Researcher: What is the target?

Modeller: An Acetobacter transcriptional regulator of the Rha family, possibly just one domain of it. The site combines helices with loops, including the C-terminal tail.

Researcher: The target sequence is: MSVACSIIDGLGGTRPAAKQFGLPPSTVQSWKKSGFIPVTRILLVEKITGIPREELRPDLFSRTTQETQG

The starting antibody Fv is: VH: EVQLVESGGGLVQPGGSLRLSCAASGFKGKPLIVHWVRQAPGKGLEWVAKIYAVIDRAYYADSVKGRFTISADTSKNTAYLQMNSLRAEDTAVYYCSRQGQGAARKALDYWGQGTLVTVSS VL: DIQMTQSPSSLSASVGDRVTITCRASQDTGSDLAWYQQKPGKAPKLLIYSDDTLQSGVPSRFSGSRSGTDFTLTISSLQPEDFATYYCQQEGPSRRWTFGQGTKVEIK

Backbone model:
């Protein structure tokens, strides 16, 4: 399951997630379909969910040494 | 009803291991982001670890890094703390708690009752 | 990471007094601060998040404020049920969380 799907399901599915984001359900559903959160929405999703941007889009944000557990 | 229930505490010898569980209920439709916070007898709160369960990402305090492992089973809505190489200074009440959302995303809005871990000969 | 220093470590006050507890962060990270109340033998309870926002069910006599790296919890009129230890908390830049050492409030 993609990160986007995991987060949306963790918020109770498309409609509950959309309500929390203040976005149309169709917009949030498109994230499940594509499997990623668009770059323009990453900060919003971080704010609402508490999940850091480095975990939402690791391809766009580098992780620090803190995420390495040795 | 929203609940967090810890279990698995007890008496263990130094160098031993113990596994704590944190069962969450009543959080339907919310991501499971769990923290462990401990409190030694007569002392203050010390943050131990957190996990973003849906993405399986964990962070640790330096005092437990390499010895403790936090994990989660999202299908059971449960987090775990595996504690290895236990030391006397690990003696504490261990609380699980949940990270909030929105404006409360940098705070712990629900706490369990705690489970006592005693590391002693 | 951030160190959180609370003052005072303990205080005694009478019912009806205005009580102020401060928490100083070792650096300004822009991270929000939370306050917790803990009574003996009980788990901590969230009082305030985002520096100054009351958690649901928390009486309005509690308030929070921020000035730079100095954070303040105020109880405008101390009640007998406010006897407790209070902790501040932030997330540091490494995503690790830190609590202050605690402030014990005794009512006399």

How do we tell their residues apart?

Modeller: HC and LC mark the antibody's heavy and light chains, each numbered sequentially; unprefixed residues are the target's. All structures and binding effects here, however plausible, are computed rather than measured. Each trial modifies the best design so far, called the reference, and is compared with it.

Researcher: The first trial is HC Y52L/R57E, in CDR-H2. The tyrosine lies against I51 and P52, and the arginine forms a salt bridge with E55. What happens?

Modeller: Predicted affinity falls. No reliable pose emerges, so the new contacts are unknown. Glutamate might repel E55, but the mutations cannot be judged separately.

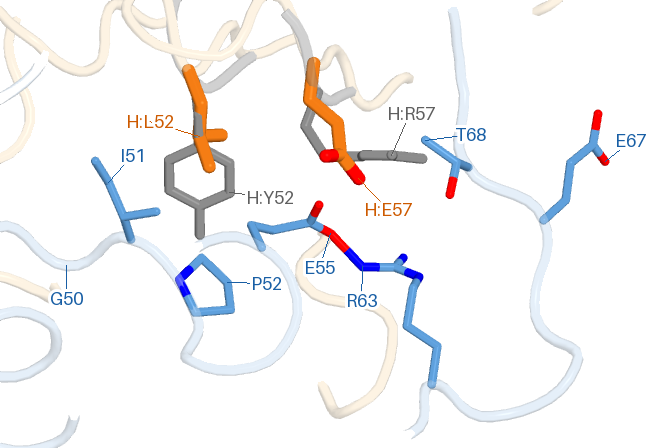
HC Y52L/R57E near I51, P52 and E55, with old side chains gray, new ones orange and target residues blue. In every panel, a dashed line is a polar contact in that particular model; the description keeps to bonds found in a majority of the models.

Researcher: What about HC R105Y, in CDR-H3, where arginine touches K47 and G50?

Modeller: The calculation favors it, making it the reference. Tyrosine keeps those contacts and adds E46, while the LC P93 backbone gains a hydrogen bond to T64. The ring's broader contact may help.

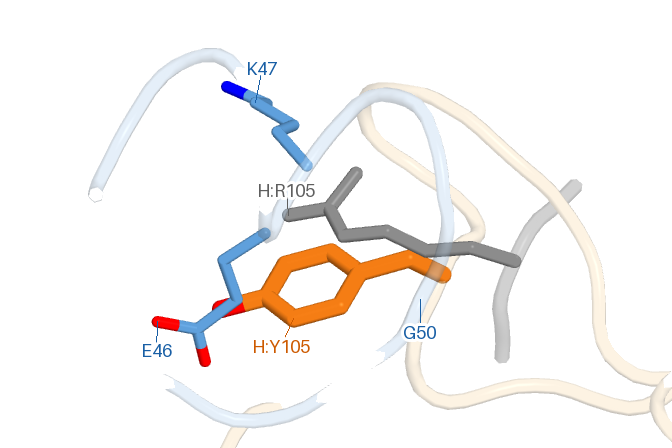
HC R105Y with E46, K47 and G50.

Researcher: HC Y52H changes the ring resting on I51 and P52. How does it fare?

Modeller: Predicted affinity is about the same, so the reference stays. Histidine touches both residues, suggesting that a smaller aromatic ring can serve.

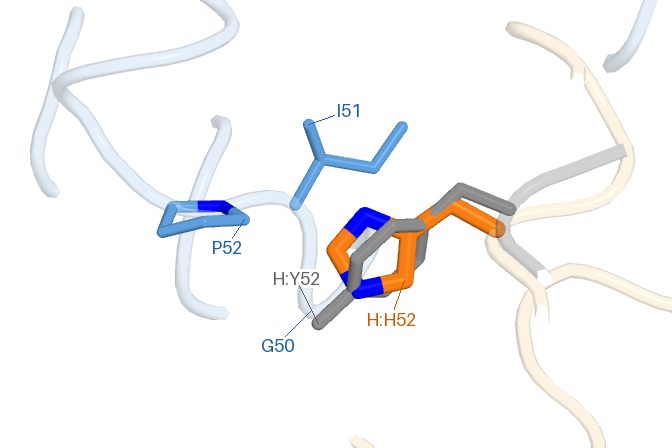
HC Y52H with G50, I51 and P52.

Researcher: And LC P93W, in CDR-L3, where the backbone hydrogen-bonds to T64?

Modeller: The calculation is indifferent. Tryptophan finds no lasting contact, so that hydrogen bond appears dispensable.

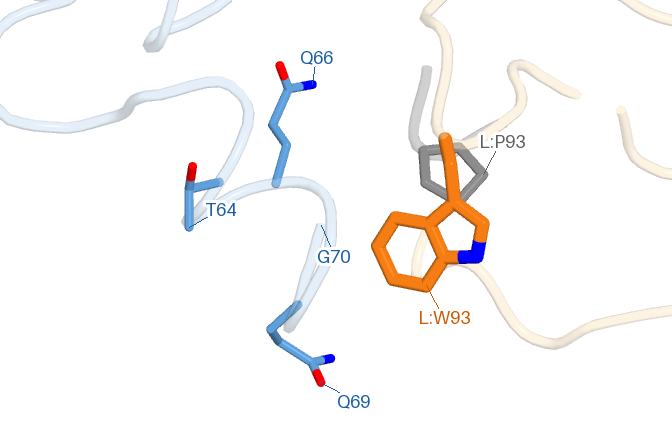
LC P93W with T64, Q66 and Q69.

Researcher: Next is HC I33M/Y105K. The isoleucine, in CDR-H1, meets G50; the tyrosine meets E46, K47 and G50.

Modeller: The pair is strongly disfavored by the calculation. Lysine forms a salt bridge with E46 but leaves K47, methionine only grazes T49, G50 and I51, and HC Y52 loses I51. Looser packing probably outweighs the new charge pair, though neither mutation can be singled out.

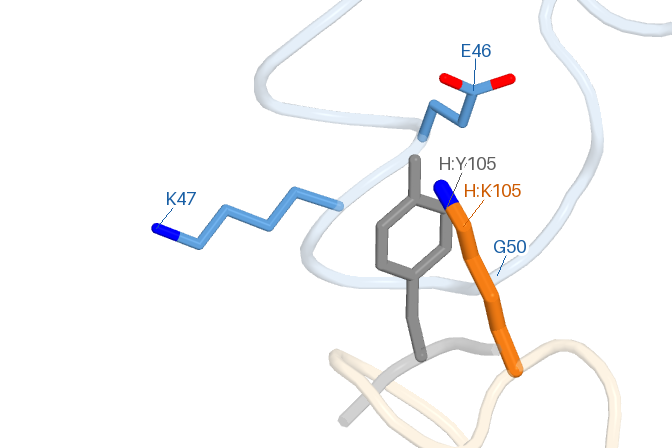
HC Y105K with E46, K47 and G50.

Researcher: HC V54I enlarges a CDR-H2 residue touching G10. Does that matter?

Modeller: Predicted affinity hardly moves. Isoleucine also reaches I7 and I51, but HC Q99 loses its hydrogen bond to the G50 backbone, perhaps cancelling the gain.

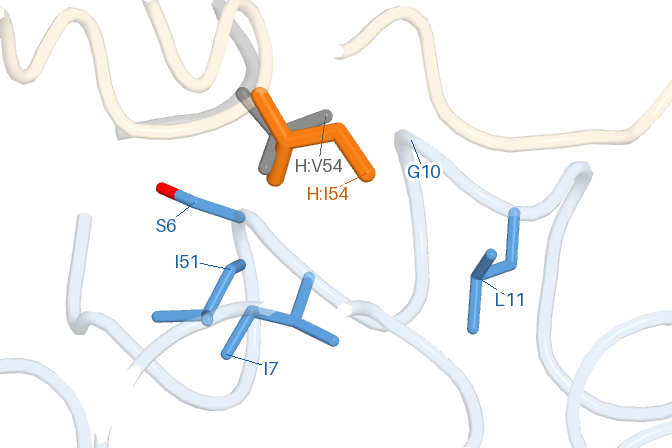
HC V54I with I7, G10 and I51.

Researcher: What about LC R95K? This CDR-L3 arginine touches P52 and forms a salt bridge with E54, close to the positive R53.

Modeller: It is predicted to weaken binding. Lysine keeps the bridge but loses P52, and the bond from LC P93 to T64 disappears. Arginine's flat guanidinium group probably supplies packing as well as charge.

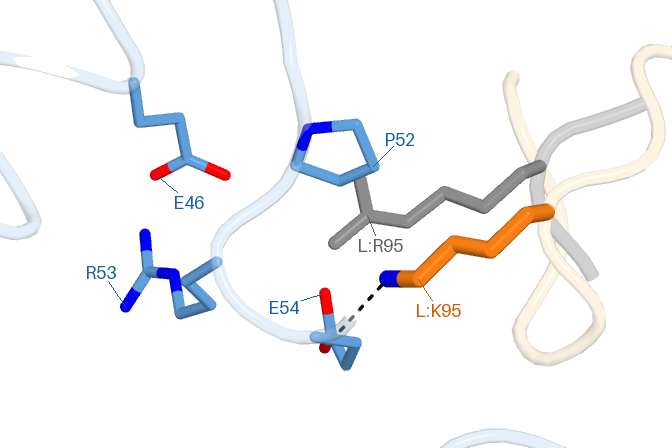
LC R95K with P52, R53 and E54.

Researcher: Now HC R57Q/Y105W. The arginine pairs with E55, near the positive R63; the tyrosine touches E46, K47 and G50.

Modeller: The calculation disfavors this combination. Glutamine touches E55 without a salt bridge, and tryptophan loses K47. Either loss could be responsible.

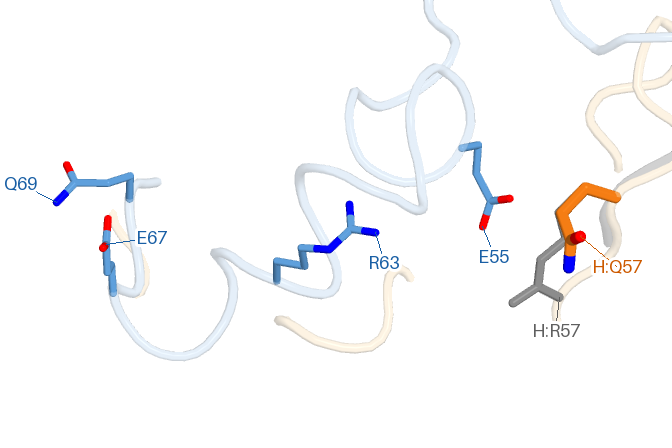
HC R57Q with E55 and R63.

Researcher: And HC I55L/Q101M? The isoleucine, in CDR-H2, lies against E55. The glutamine, in CDR-H3, touches I48 and hydrogen-bonds to its backbone.

Modeller: Predicted affinity rises sharply, and this becomes the reference. Leucine contacts V3 and I51 instead of E55, while methionine retains I48 without the hydrogen bond. HC L32 also settles against G10, L11 and T49, as HC P31 loses its contacts. Better matching of nonpolar surfaces is the likely reason, with credit going to the pair.

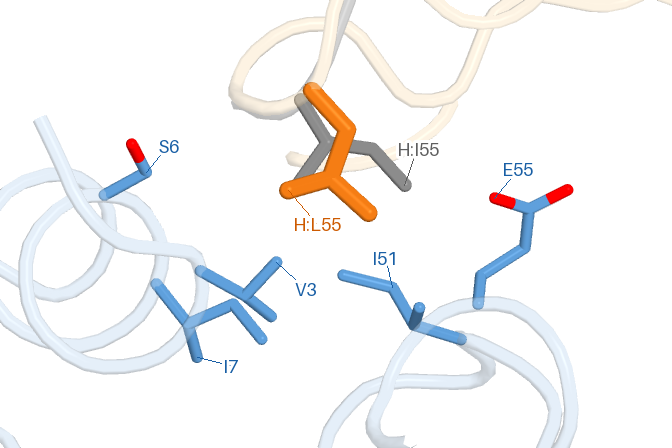
HC I55L with V3, I51 and E55.

Researcher: Next comes HC R57Y with LC S94Y. The arginine touches R63 and pairs with E55; the serine, in CDR-L3, just brushes T64 and Q66.

Modeller: Together they are predicted to weaken binding greatly. HC Y57 hydrogen-bonds to R63, and LC Y94 lies along T64, T65 and Q66. These tail contacts may not make up for the lost E55 salt bridge.

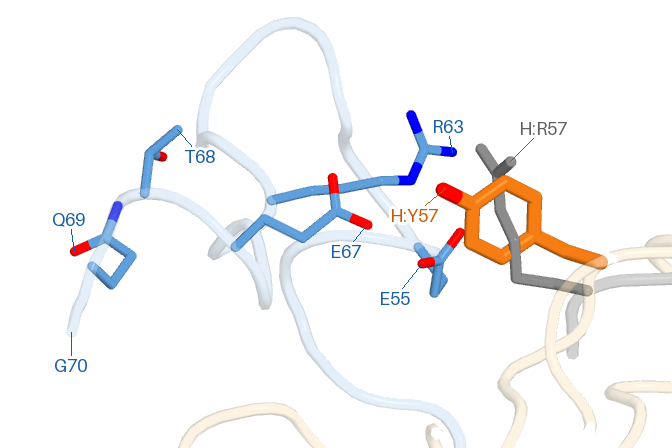
HC R57Y with E55 and R63.

Researcher: What does HC L55G do, removing the side chain against V3 and I51?

Modeller: Predicted affinity falls steeply. Glycine holds no steady contact, and the pose shifts, separating HC V54 from I7 and HC M101 from I48. The leucine seems to anchor the antibody on this hydrophobic patch.

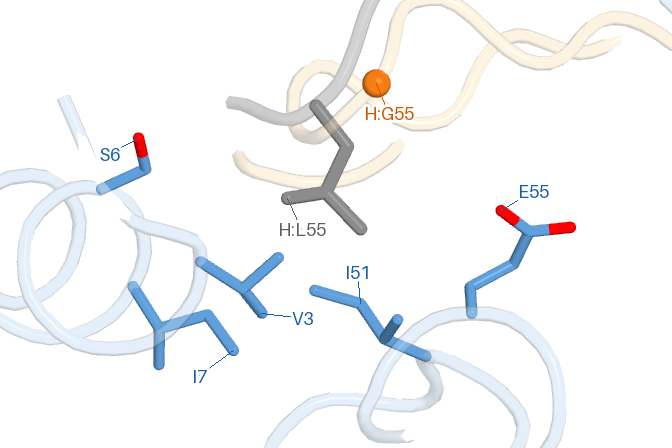
HC L55G with V3, I7 and I51.

Researcher: HC Y59R replaces a CDR-H2 tyrosine that hydrogen-bonds to E55 and touches E67. What follows?

Modeller: It is predicted to strengthen binding and is carried forward. Arginine makes a salt bridge with E55, which probably suits that carboxylate better than a neutral hydroxyl does. HC Y52 also gains contact with I51, and HC M101 with L11.

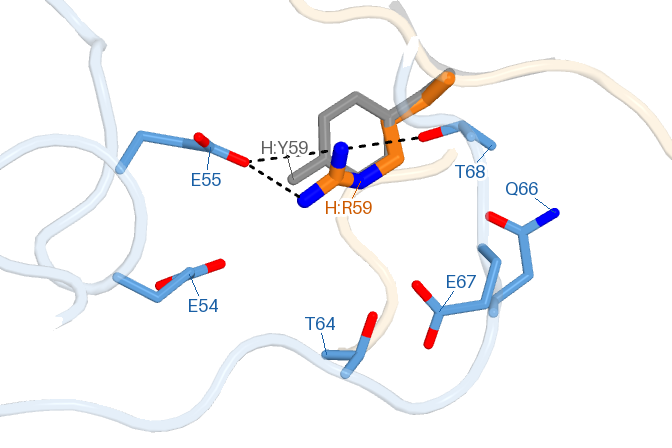
HC Y59R with E55 and E67.

Researcher: HC Y105R restores the original residue where tyrosine now touches K47 and G50. What is the effect?

Modeller: Predicted affinity is essentially level, and tyrosine stays. Arginine makes the same contacts. Tyrosine's earlier advantage apparently depends on context, perhaps because it no longer reaches E46 in this reference.

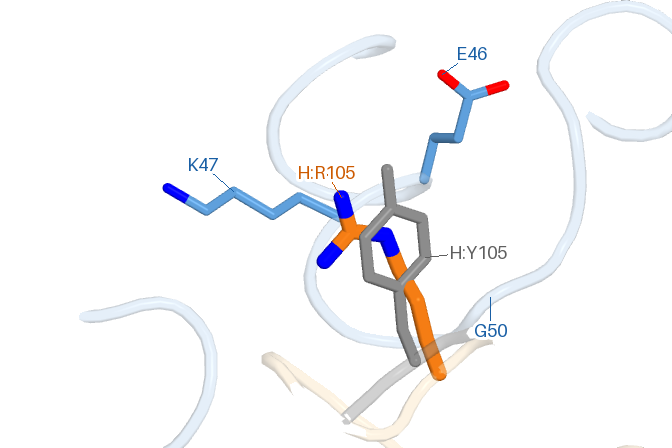
HC Y105R with E46, K47 and G50.

Researcher: And HC K30G, in CDR-H1, whose backbone hydrogen-bonds to that of G10?

Modeller: The calculation shows no real preference. Glycine only skims G10, suggesting that neither the bond nor the lysine side chain contributes much.

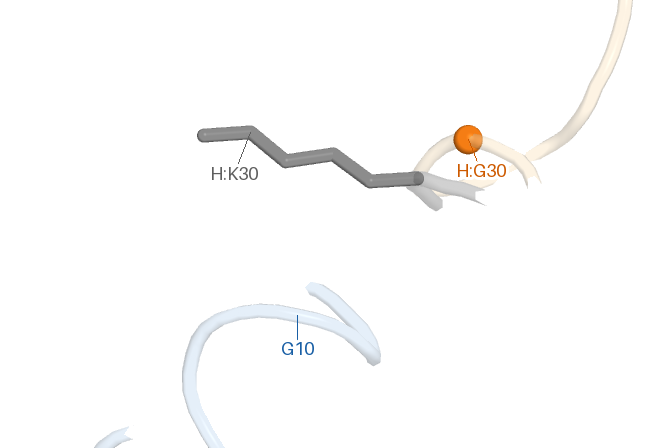
HC K30G with G10.

Researcher: What about LC D51N, at a CDR-L2 position with no stable target contact?

Modeller: Predicted affinity is practically unchanged. Asparagine makes no stable contact either, so the charge here probably matters little.

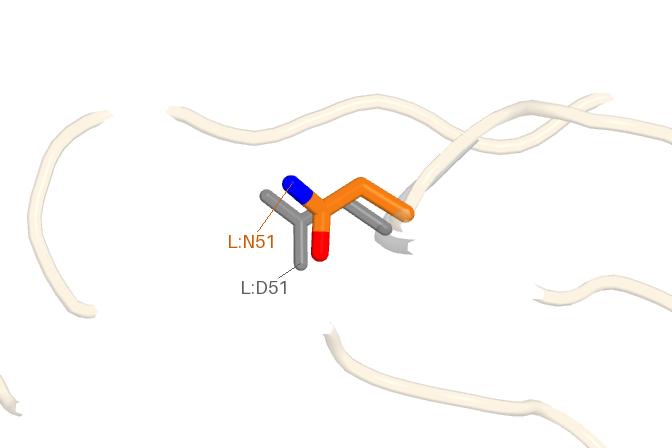
LC D51N, with no target residue near enough to draw.

Researcher: HC Y52N puts an amide in place of the ring touching I51, P52 and now E55. How does it do?

Modeller: It is heavily disfavored by the calculation. Asparagine keeps only I51, HC L55 loses V3, and HC R57 loses its E55 salt bridge. Since histidine is tolerated in an earlier reference, a ring against P52 probably supports the surrounding contacts.

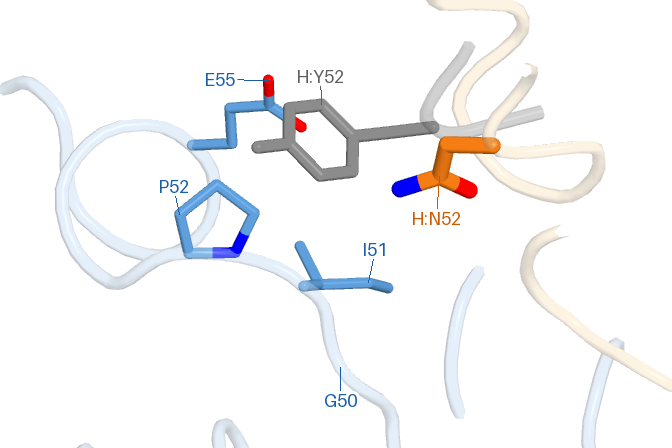
HC Y52N with I51, P52 and E55.

Researcher: And HC R57Y alone? The arginine pairs with E55 and touches R63 and Q69.

Modeller: Predicted affinity falls substantially. Tyrosine touches only E55, with no salt bridge, and HC R59 loses its own bridge too. This isolates the position: positive charge here appears valuable despite the nearby R63.

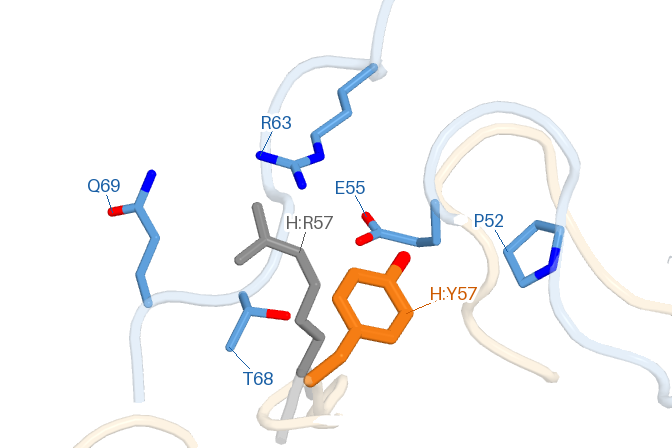
HC R57Y with E55, R63 and Q69.

Researcher: Which design is best overall?

Modeller: The one carrying HC I55L/Y59R/Q101M/R105Y, with the LC unchanged. The calculation favors it strongly over the start and models its interface confidently.

Its sequence is: VH: EVQLVESGGGLVQPGGSLRLSCAASGFKGKPLIVHWVRQAPGKGLEWVAKIYAVLDRARYADSVKGRFTISADTSKNTAYLQMNSLRAEDTAVYYCSRQGMGAAYKALDYWGQGTLVTVSS VL: DIQMTQSPSSLSASVGDRVTITCRASQDTGSDLAWYQQKPGKAPKLLIYSDDTLQSGVPSRFSGSRSGTDFTLTISSLQPEDFATYYCQQEGPSRRWTFGQGTKVEIK

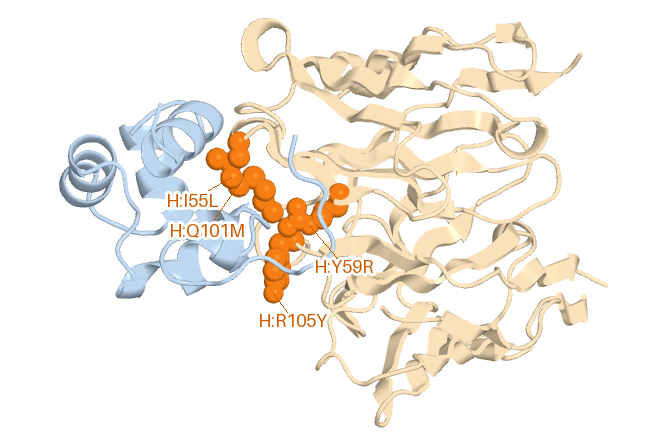
The final complex, with the target pale blue, the binder pale orange and side chains that differ from the start as orange spheres.

Researcher: So what does this target want from a binder?

Modeller: The predictions favor nonpolar side chains over its hydrophobic surface: leucine at HC 55 against V3 and I51, together with methionine at HC 101 against L11 and I48. HC L32, I33 and V54 complete that packing, and an aromatic ring at HC 52 covers I51 and P52.

For the acidic residues, they favor arginines: HC 57 and HC 59 for E55, and LC 95 for E46 and E54, where it also touches P52. HC 105, beside K47 and G50, accepts tyrosine or arginine in the final design.

They argue against stripping the side chain from HC 55, putting a small amide at HC 52, giving up the charge at HC 57, or substituting lysine at LC 95. Added bulk near the C-terminal tail shows no predicted benefit.